# Shaping a nanobody against an HPt domain protein

The target is an HPt domain-containing protein from Eubacteriales.

Target sequence: MTVEQVYKNMDSDYASVKDRLQNDALIEKFLIKFLADESYANIFKNLEAQNLEEAFRAAHTLKGVCQNLGLDRLYKSSYDVTEALRNGKNDVTSEMMEKLESDYDITVSSIRELQ

Starting nanobody, numbered sequentially along the chain: QVQLQESGGGLVQAGGSLRLSCAASGRSISTFALGWYRQAPGKEREFVATILWDGDTFYADSVKGRFTISRDNAKNTVYLQMNSLKPEDTAVYYCAALLVFGISPEDDDDGPNLYWGQGTQVTVSS

Predicted starting complex, target first:
């Protein structure tokens, strides 16, 4: 499966990422490295531990990674979680976390098709 | 926040060599993907080379075998060794740094964490 098709399967804008990075092998390498990124898991770990500052930092990291890699689906849900945790608040809902989880699963499943 | 400054450009005869440097300030670039891009007059900016934090390198086909990208994290600097230069290599060369992973709230929230230098002119005469 091509990098372009993987982005299509994630409802994500390949053209924007290609304009910025201009090399499919580089983009593919970043996508595969995303599979090892821990920021997603750290959101759940820190929320469970009642560590809201670290949960915010993890959500912010995931959002930023998604922005840089053009993971538009997951960017939107991670953005919402980030804003719900910004400035020490905890406005995260179960619906928001379910959406984040669904978007993450779709993103990771799509990226794994490169292998 | 990263500021990038290129140096080492100039005029060189075809077949010659130049070494570009890009000095970074503001923070360590050790976790960044670092790259070189170039723009010839009247053309769009194009990818030249990237080196990742783990040492992996990527090159445009047009420069493969002639150009070598390297990094020195202790000097906070990325290099582009350009050998066997051709007139087609004439362009302004831009250094780029991208923080792909490990982004923190102290980083720029309004866009990709991608930083550019001001560019250095490379002119290859025939």

Every structure and effect on binding described here is computed rather than measured.

## The CDR3 loop

What happens when the nanobody takes F101I, S104K and P105Y together? The trio ranks lower than its parent, the starting design. Phe101 nestles among the target's Lys33, Phe34, Asp37, Val65 and Leu69, whereas isoleucine only grazes Asp37 and Val65. Position 104 stays peripheral, and Tyr105 trades the target's Phe56 and Arg57 for Gly64 and Asn68. Losing the Phe101 ring is a plausible cause, though this round cannot isolate it.

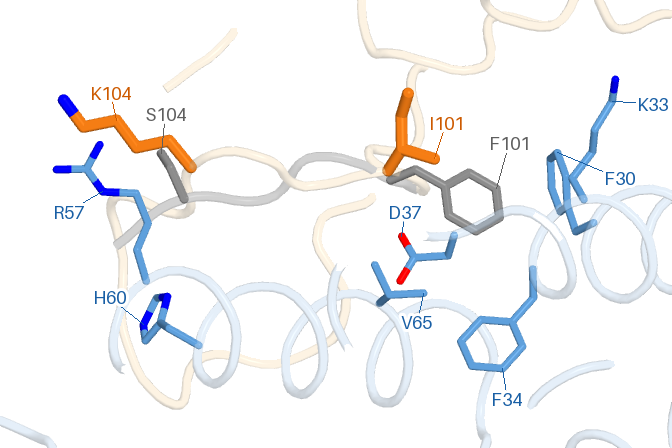
F101I and S104K near target Phe34, Arg57, His60 and Val65, with old side chains gray, new ones orange and target residues blue. Only one of the repeated predictions is pictured each time, with dashes for its possible hydrogen bonds; the discussion ignores those that don't recur across predictions.

Does D110L, replacing a charge with a hydrocarbon, matter? It is predicted to be tolerated, and the parent stays. Neither side chain holds on to the target. Nearby, the nanobody's Asp108 takes over from Asp109 in hydrogen bonding to target His60.

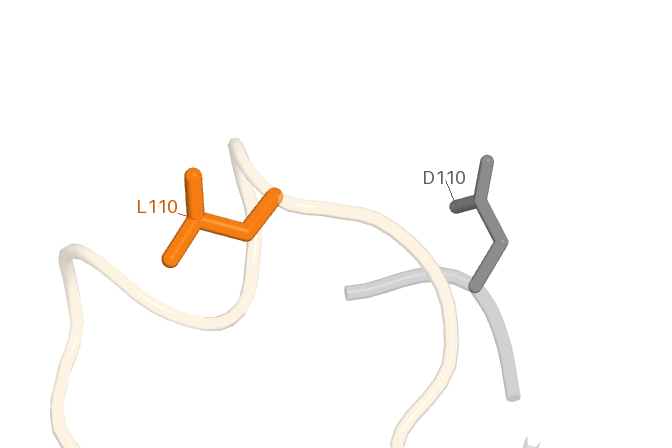
D110L, with the old binder laid onto the new pose and no target residue close enough to draw.

## CDR1 and CDR2 along the helix around target Phe30

How do D56Y, F58M and P105Q fare as a set? They come out behind in the prediction and are dropped. Tyr56 still touches target Lys29 but cannot form the aspartate's salt bridge, and Met58 loses contact with that lysine. Gln105 gives up proline's place against target Phe56, Arg57 and His60. Any of these losses could contribute.

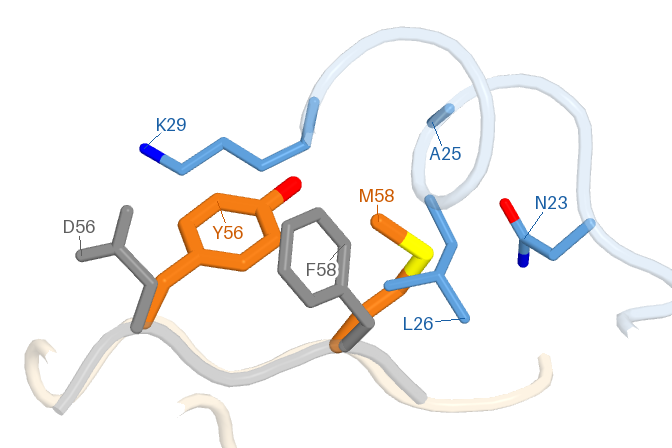
F58M and D56Y beside target Ala25, Leu26 and Lys29.

What about A33N, W53Y and L99Q? This combination is expected to hurt. Trp53 lies against the target's Phe30 and Lys33, and the smaller tyrosine keeps neither contact. Asn33 still meets Phe30, but brings a polar amide to a nonpolar ring, so either swap may be costly. Gln99 preserves the backbone hydrogen bond to target Asn68.

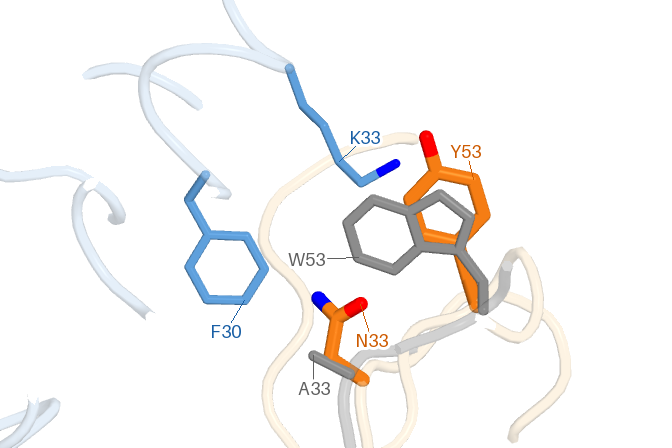
W53Y and A33N with target Phe30 and Lys33.

And A33T on its own? It ranks lower, so alanine stays. Threonine also touches target Phe30, while the nanobody's Phe47 loses a backbone hydrogen bond to target Gln22. Perhaps a branched, polar side chain fits poorly here and nudges the binder out of position.

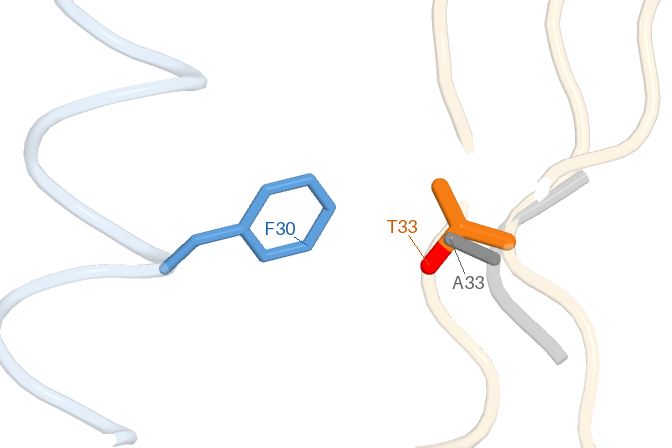
A33T next to target Phe30.

What does trading a ring for a short branch with F58V do? The swap is predicted to be advantageous, and this design becomes the parent. Valine covers the same target residues as phenylalanine: Ala25, Leu26 and Lys29. Elsewhere, the nanobody's Tyr37 gains a hydrogen bond to the backbone of target Leu21, and its Leu52 and Asp56 engage target Lys33. A compact side chain may let the surrounding surfaces settle together.

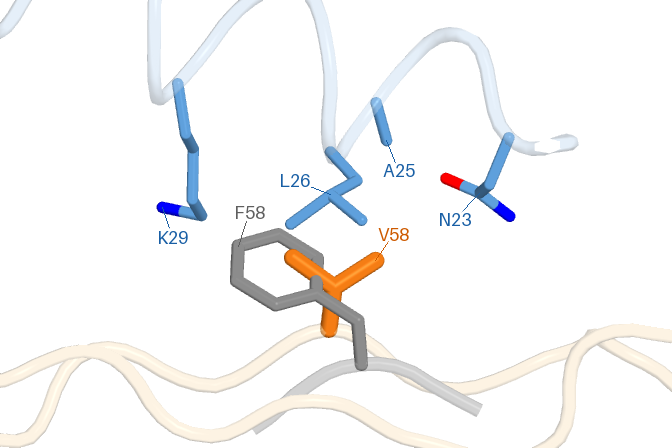
F58V against target Ala25, Leu26 and Lys29.

## The outer stretch of CDR3

How does P105Y behave alone? Its predicted effect is neutral, and proline is retained. Proline rests against target Phe56, Arg57 and His60, while tyrosine concentrates on Arg57 and hydrogen bonds to it. The nanobody's Glu106 loses its salt bridge to that arginine, so gains and losses may cancel.

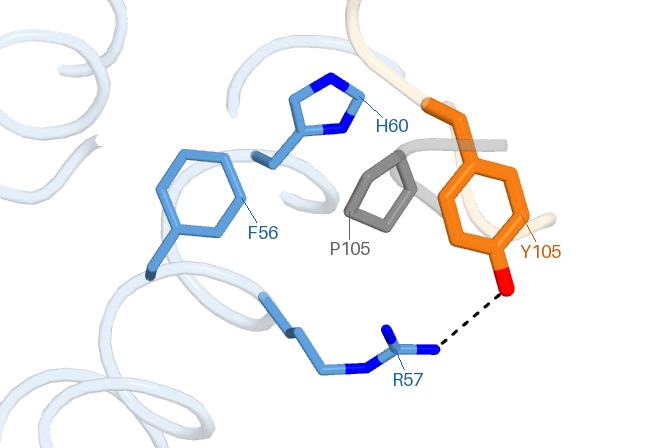
P105Y with target Phe56, Arg57 and His60.

Does adding a methyl group through G111A change anything? The design ranks level with the parent and is not kept. Neither residue has a lasting contact with the target, which suggests that the methyl has little to act on.

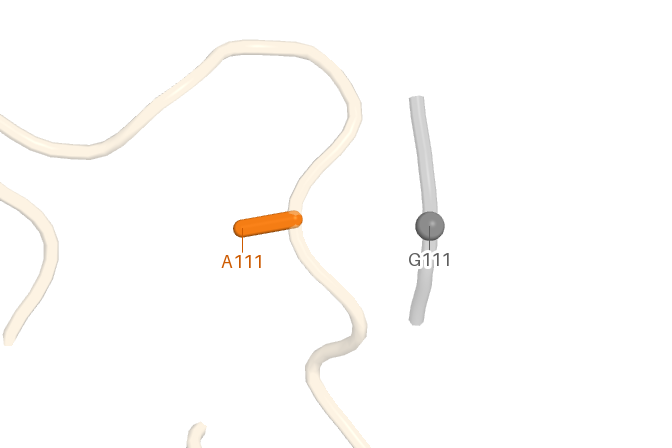
G111A, with the old binder overlaid on the new pose and no target residue within drawing range.

Is the bulkier G111T any different? It too is predicted to be tolerated, leaving the parent unchanged. Threonine finds no stable partner on the target either, and the loop apparently does not depend on glycine's flexibility here.

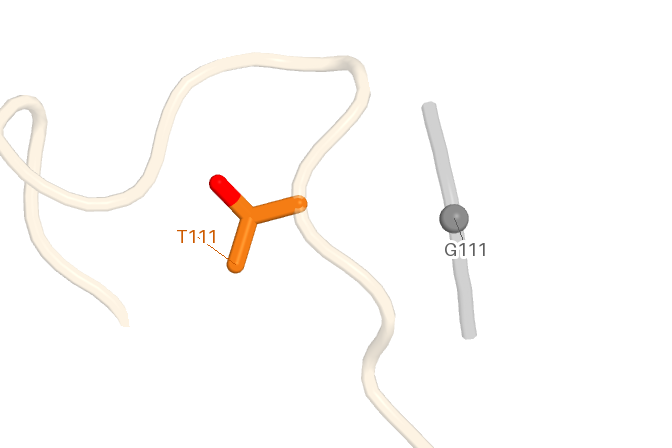
G111T, with the old binder superimposed on the new pose and no target residue near enough to show.

## The patch around target Leu21, Leu26 and Phe30

What if T50G removes a side chain altogether? The prediction hardly moves, and threonine stays. Thr50 leans on target Leu26 and glycine does not, so that contact seems to contribute little.

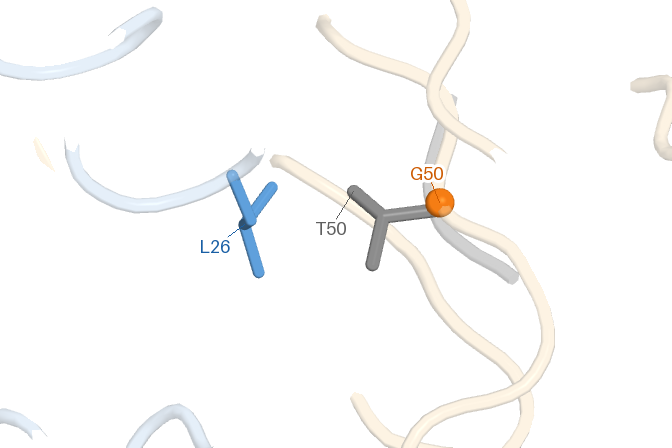
T50G beside target Leu26.

How does an aromatic ring fare in L98F? It comes out ahead in the prediction and joins F58V in the parent. Leucine contacts only target Phe30, whereas phenylalanine spans Leu21, Phe30 and Asn68. The nanobody's Asn113 also gains a backbone hydrogen bond to Asn68. The broad ring probably fills this largely nonpolar space more completely.

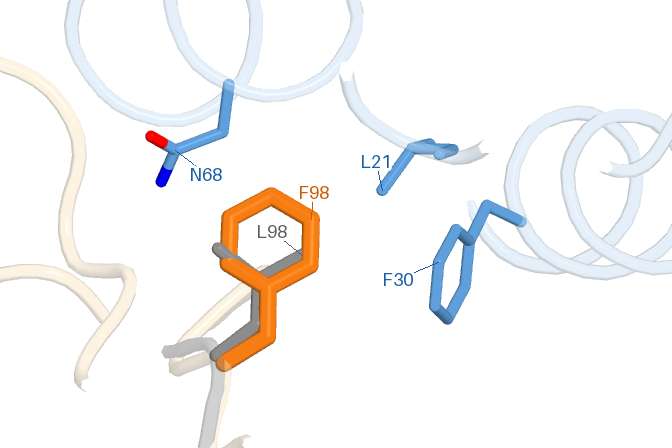
L98F among target Leu21, Phe30 and Asn68.

## CDR2 and CDR3 around target Lys33

What comes of combining D56E, G102N and G111K? The set is expected to help, and all three swaps enter the parent. Their own contacts do not explain why: Glu56 keeps the salt bridge to target Lys33, while positions 102 and 111 still only skim target Thr61 and Gln67, respectively. The nanobody's Val100 and Asn113 gain contacts with target Asn68, and its Pro112 meets Gln67. CDR3 may be better seated, but no single swap can take the credit.

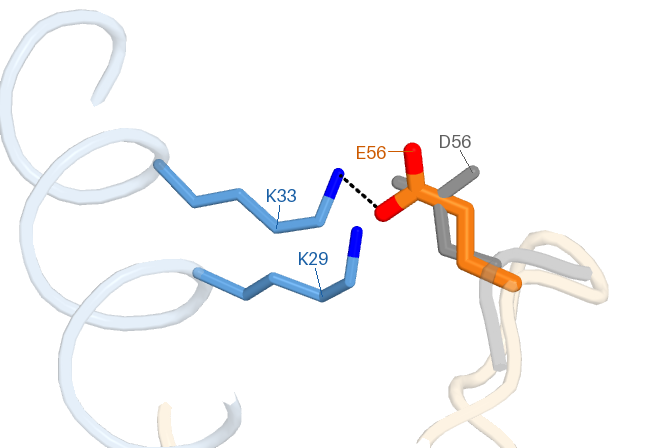
D56E near target Lys29 and Lys33.

What does F101I do without companions? It is predicted to be damaging, so phenylalanine remains. The ring reaches target Lys33, Phe34, Asp37, Val65 and Leu69, and isoleucine holds none of them. Both side chains are hydrophobic, so size and flat shape are probably what count, consistent with the first round.

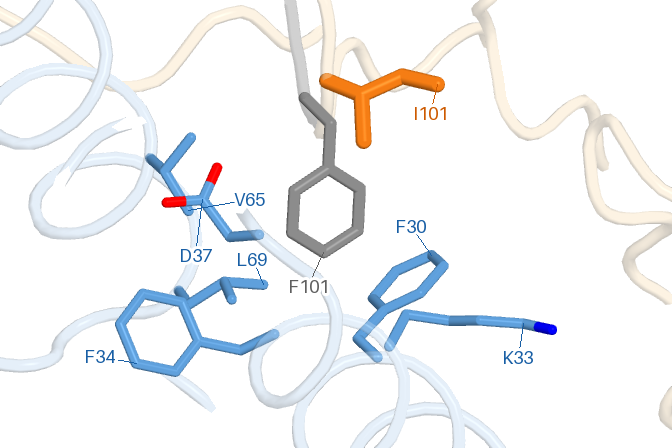
F101I amid target Lys33, Phe34, Asp37, Val65 and Leu69.

How does W53D, which offers target Lys33 an opposite charge, turn out? It ranks lower than the parent. Aspartate does form the salt bridge, but surrenders tryptophan's packing against target Phe30 and Lys33, and the nanobody's Glu56 switches from Lys33 to target Lys29. Covering the ring and the lysine's hydrocarbon stem seems more valuable than another acid.

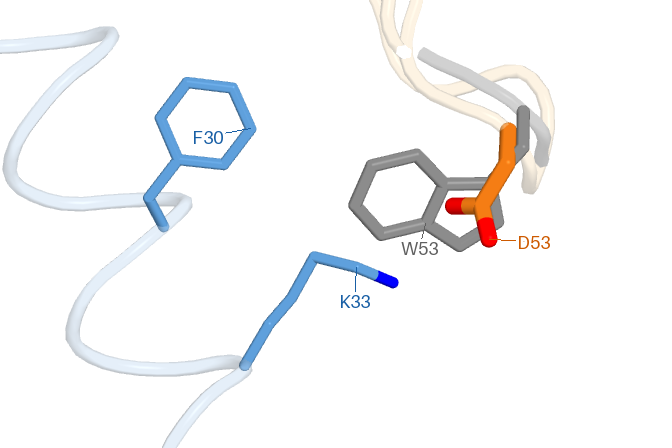
W53D facing target Phe30 and Lys33.

What follows from L52D, D54F and N102S together? This round falls far behind in the prediction and is discarded. Asp52 pairs with target Lys33 but abandons leucine's contact with target Phe30. Phe54 loses the aspartate's salt bridge and merely brushes Lys33, while Ser102 drops a faint contact with target Thr61. Reversing the nonpolar and charged positions in CDR2 is a likely cause, although the swaps are not tested separately.

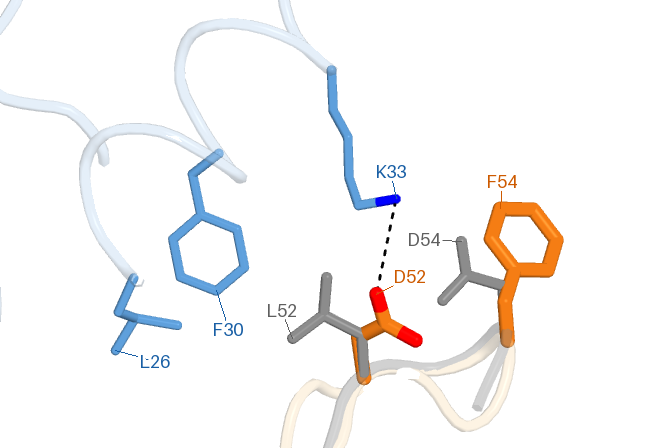
L52D and D54F with target Leu26, Phe30 and Lys33.

Does a larger side chain from T57Y make a difference? The predicted binding is about the same, and the parent stands. Like threonine, tyrosine makes only glancing contact with target Lys29, so its extra surface appears to go unused.

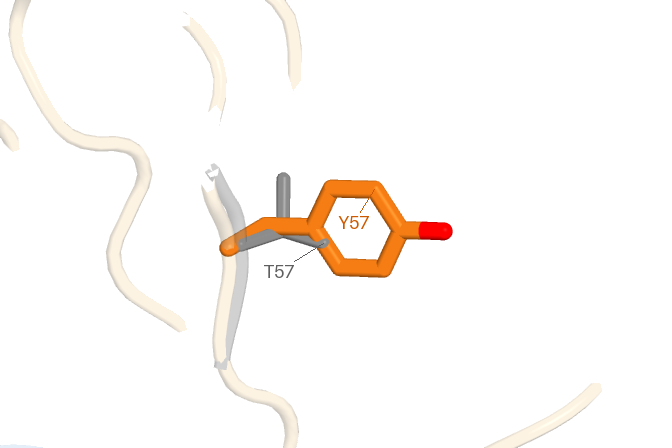
T57Y, with no target residue close enough to be drawn.

## The whole interface

The best design carries D56E, F58V, L98F, G102N and G111K. It ranks far higher than the starting nanobody, and its interface is modelled with confidence.

Final sequence: QVQLQESGGGLVQAGGSLRLSCAASGRSISTFALGWYRQAPGKEREFVATILWDGETVYADSVKGRFTISRDNAKNTVYLQMNSLKPEDTAVYYCAAFLVFNISPEDDDDKPNLYWGQGTQVTVSS

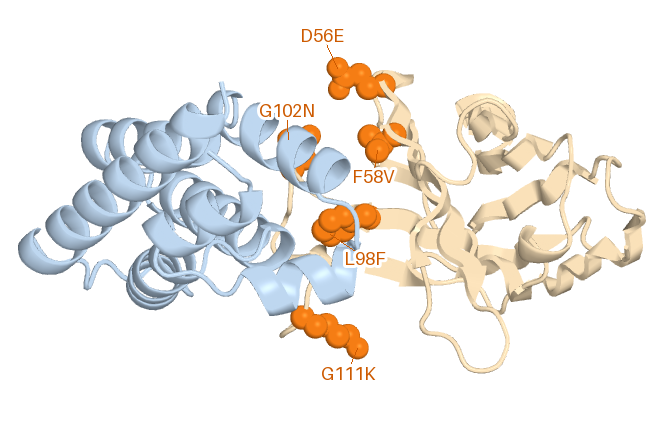
The final complex, with the target pale blue, the binder pale orange and side chains that differ from the start as orange spheres.

The predictions favor a binder that covers the nonpolar surface around target Phe30 with well-fitted side chains. That means large aromatics at nanobody positions 53, 98 and 101, a small alanine at 33, a compact valine at 58 and probably leucine at 52. Acids at 54 and 56 appear to complement this core by pairing with target Lys33, although that evidence comes from combined swaps. CDR3 hydrogen bonds to target Asn68 accompany some gains, but also appear in rounds that bring none.

Nanobody positions 50, 57, 105, 110 and 111 tolerate the single swaps tried, with no predicted benefit. The changes to avoid, by these predictions, are enlarging the binder's Ala33 into a polar residue, shrinking its Trp53 or Phe101, and trading nonpolar contact with target Phe30 for a salt bridge.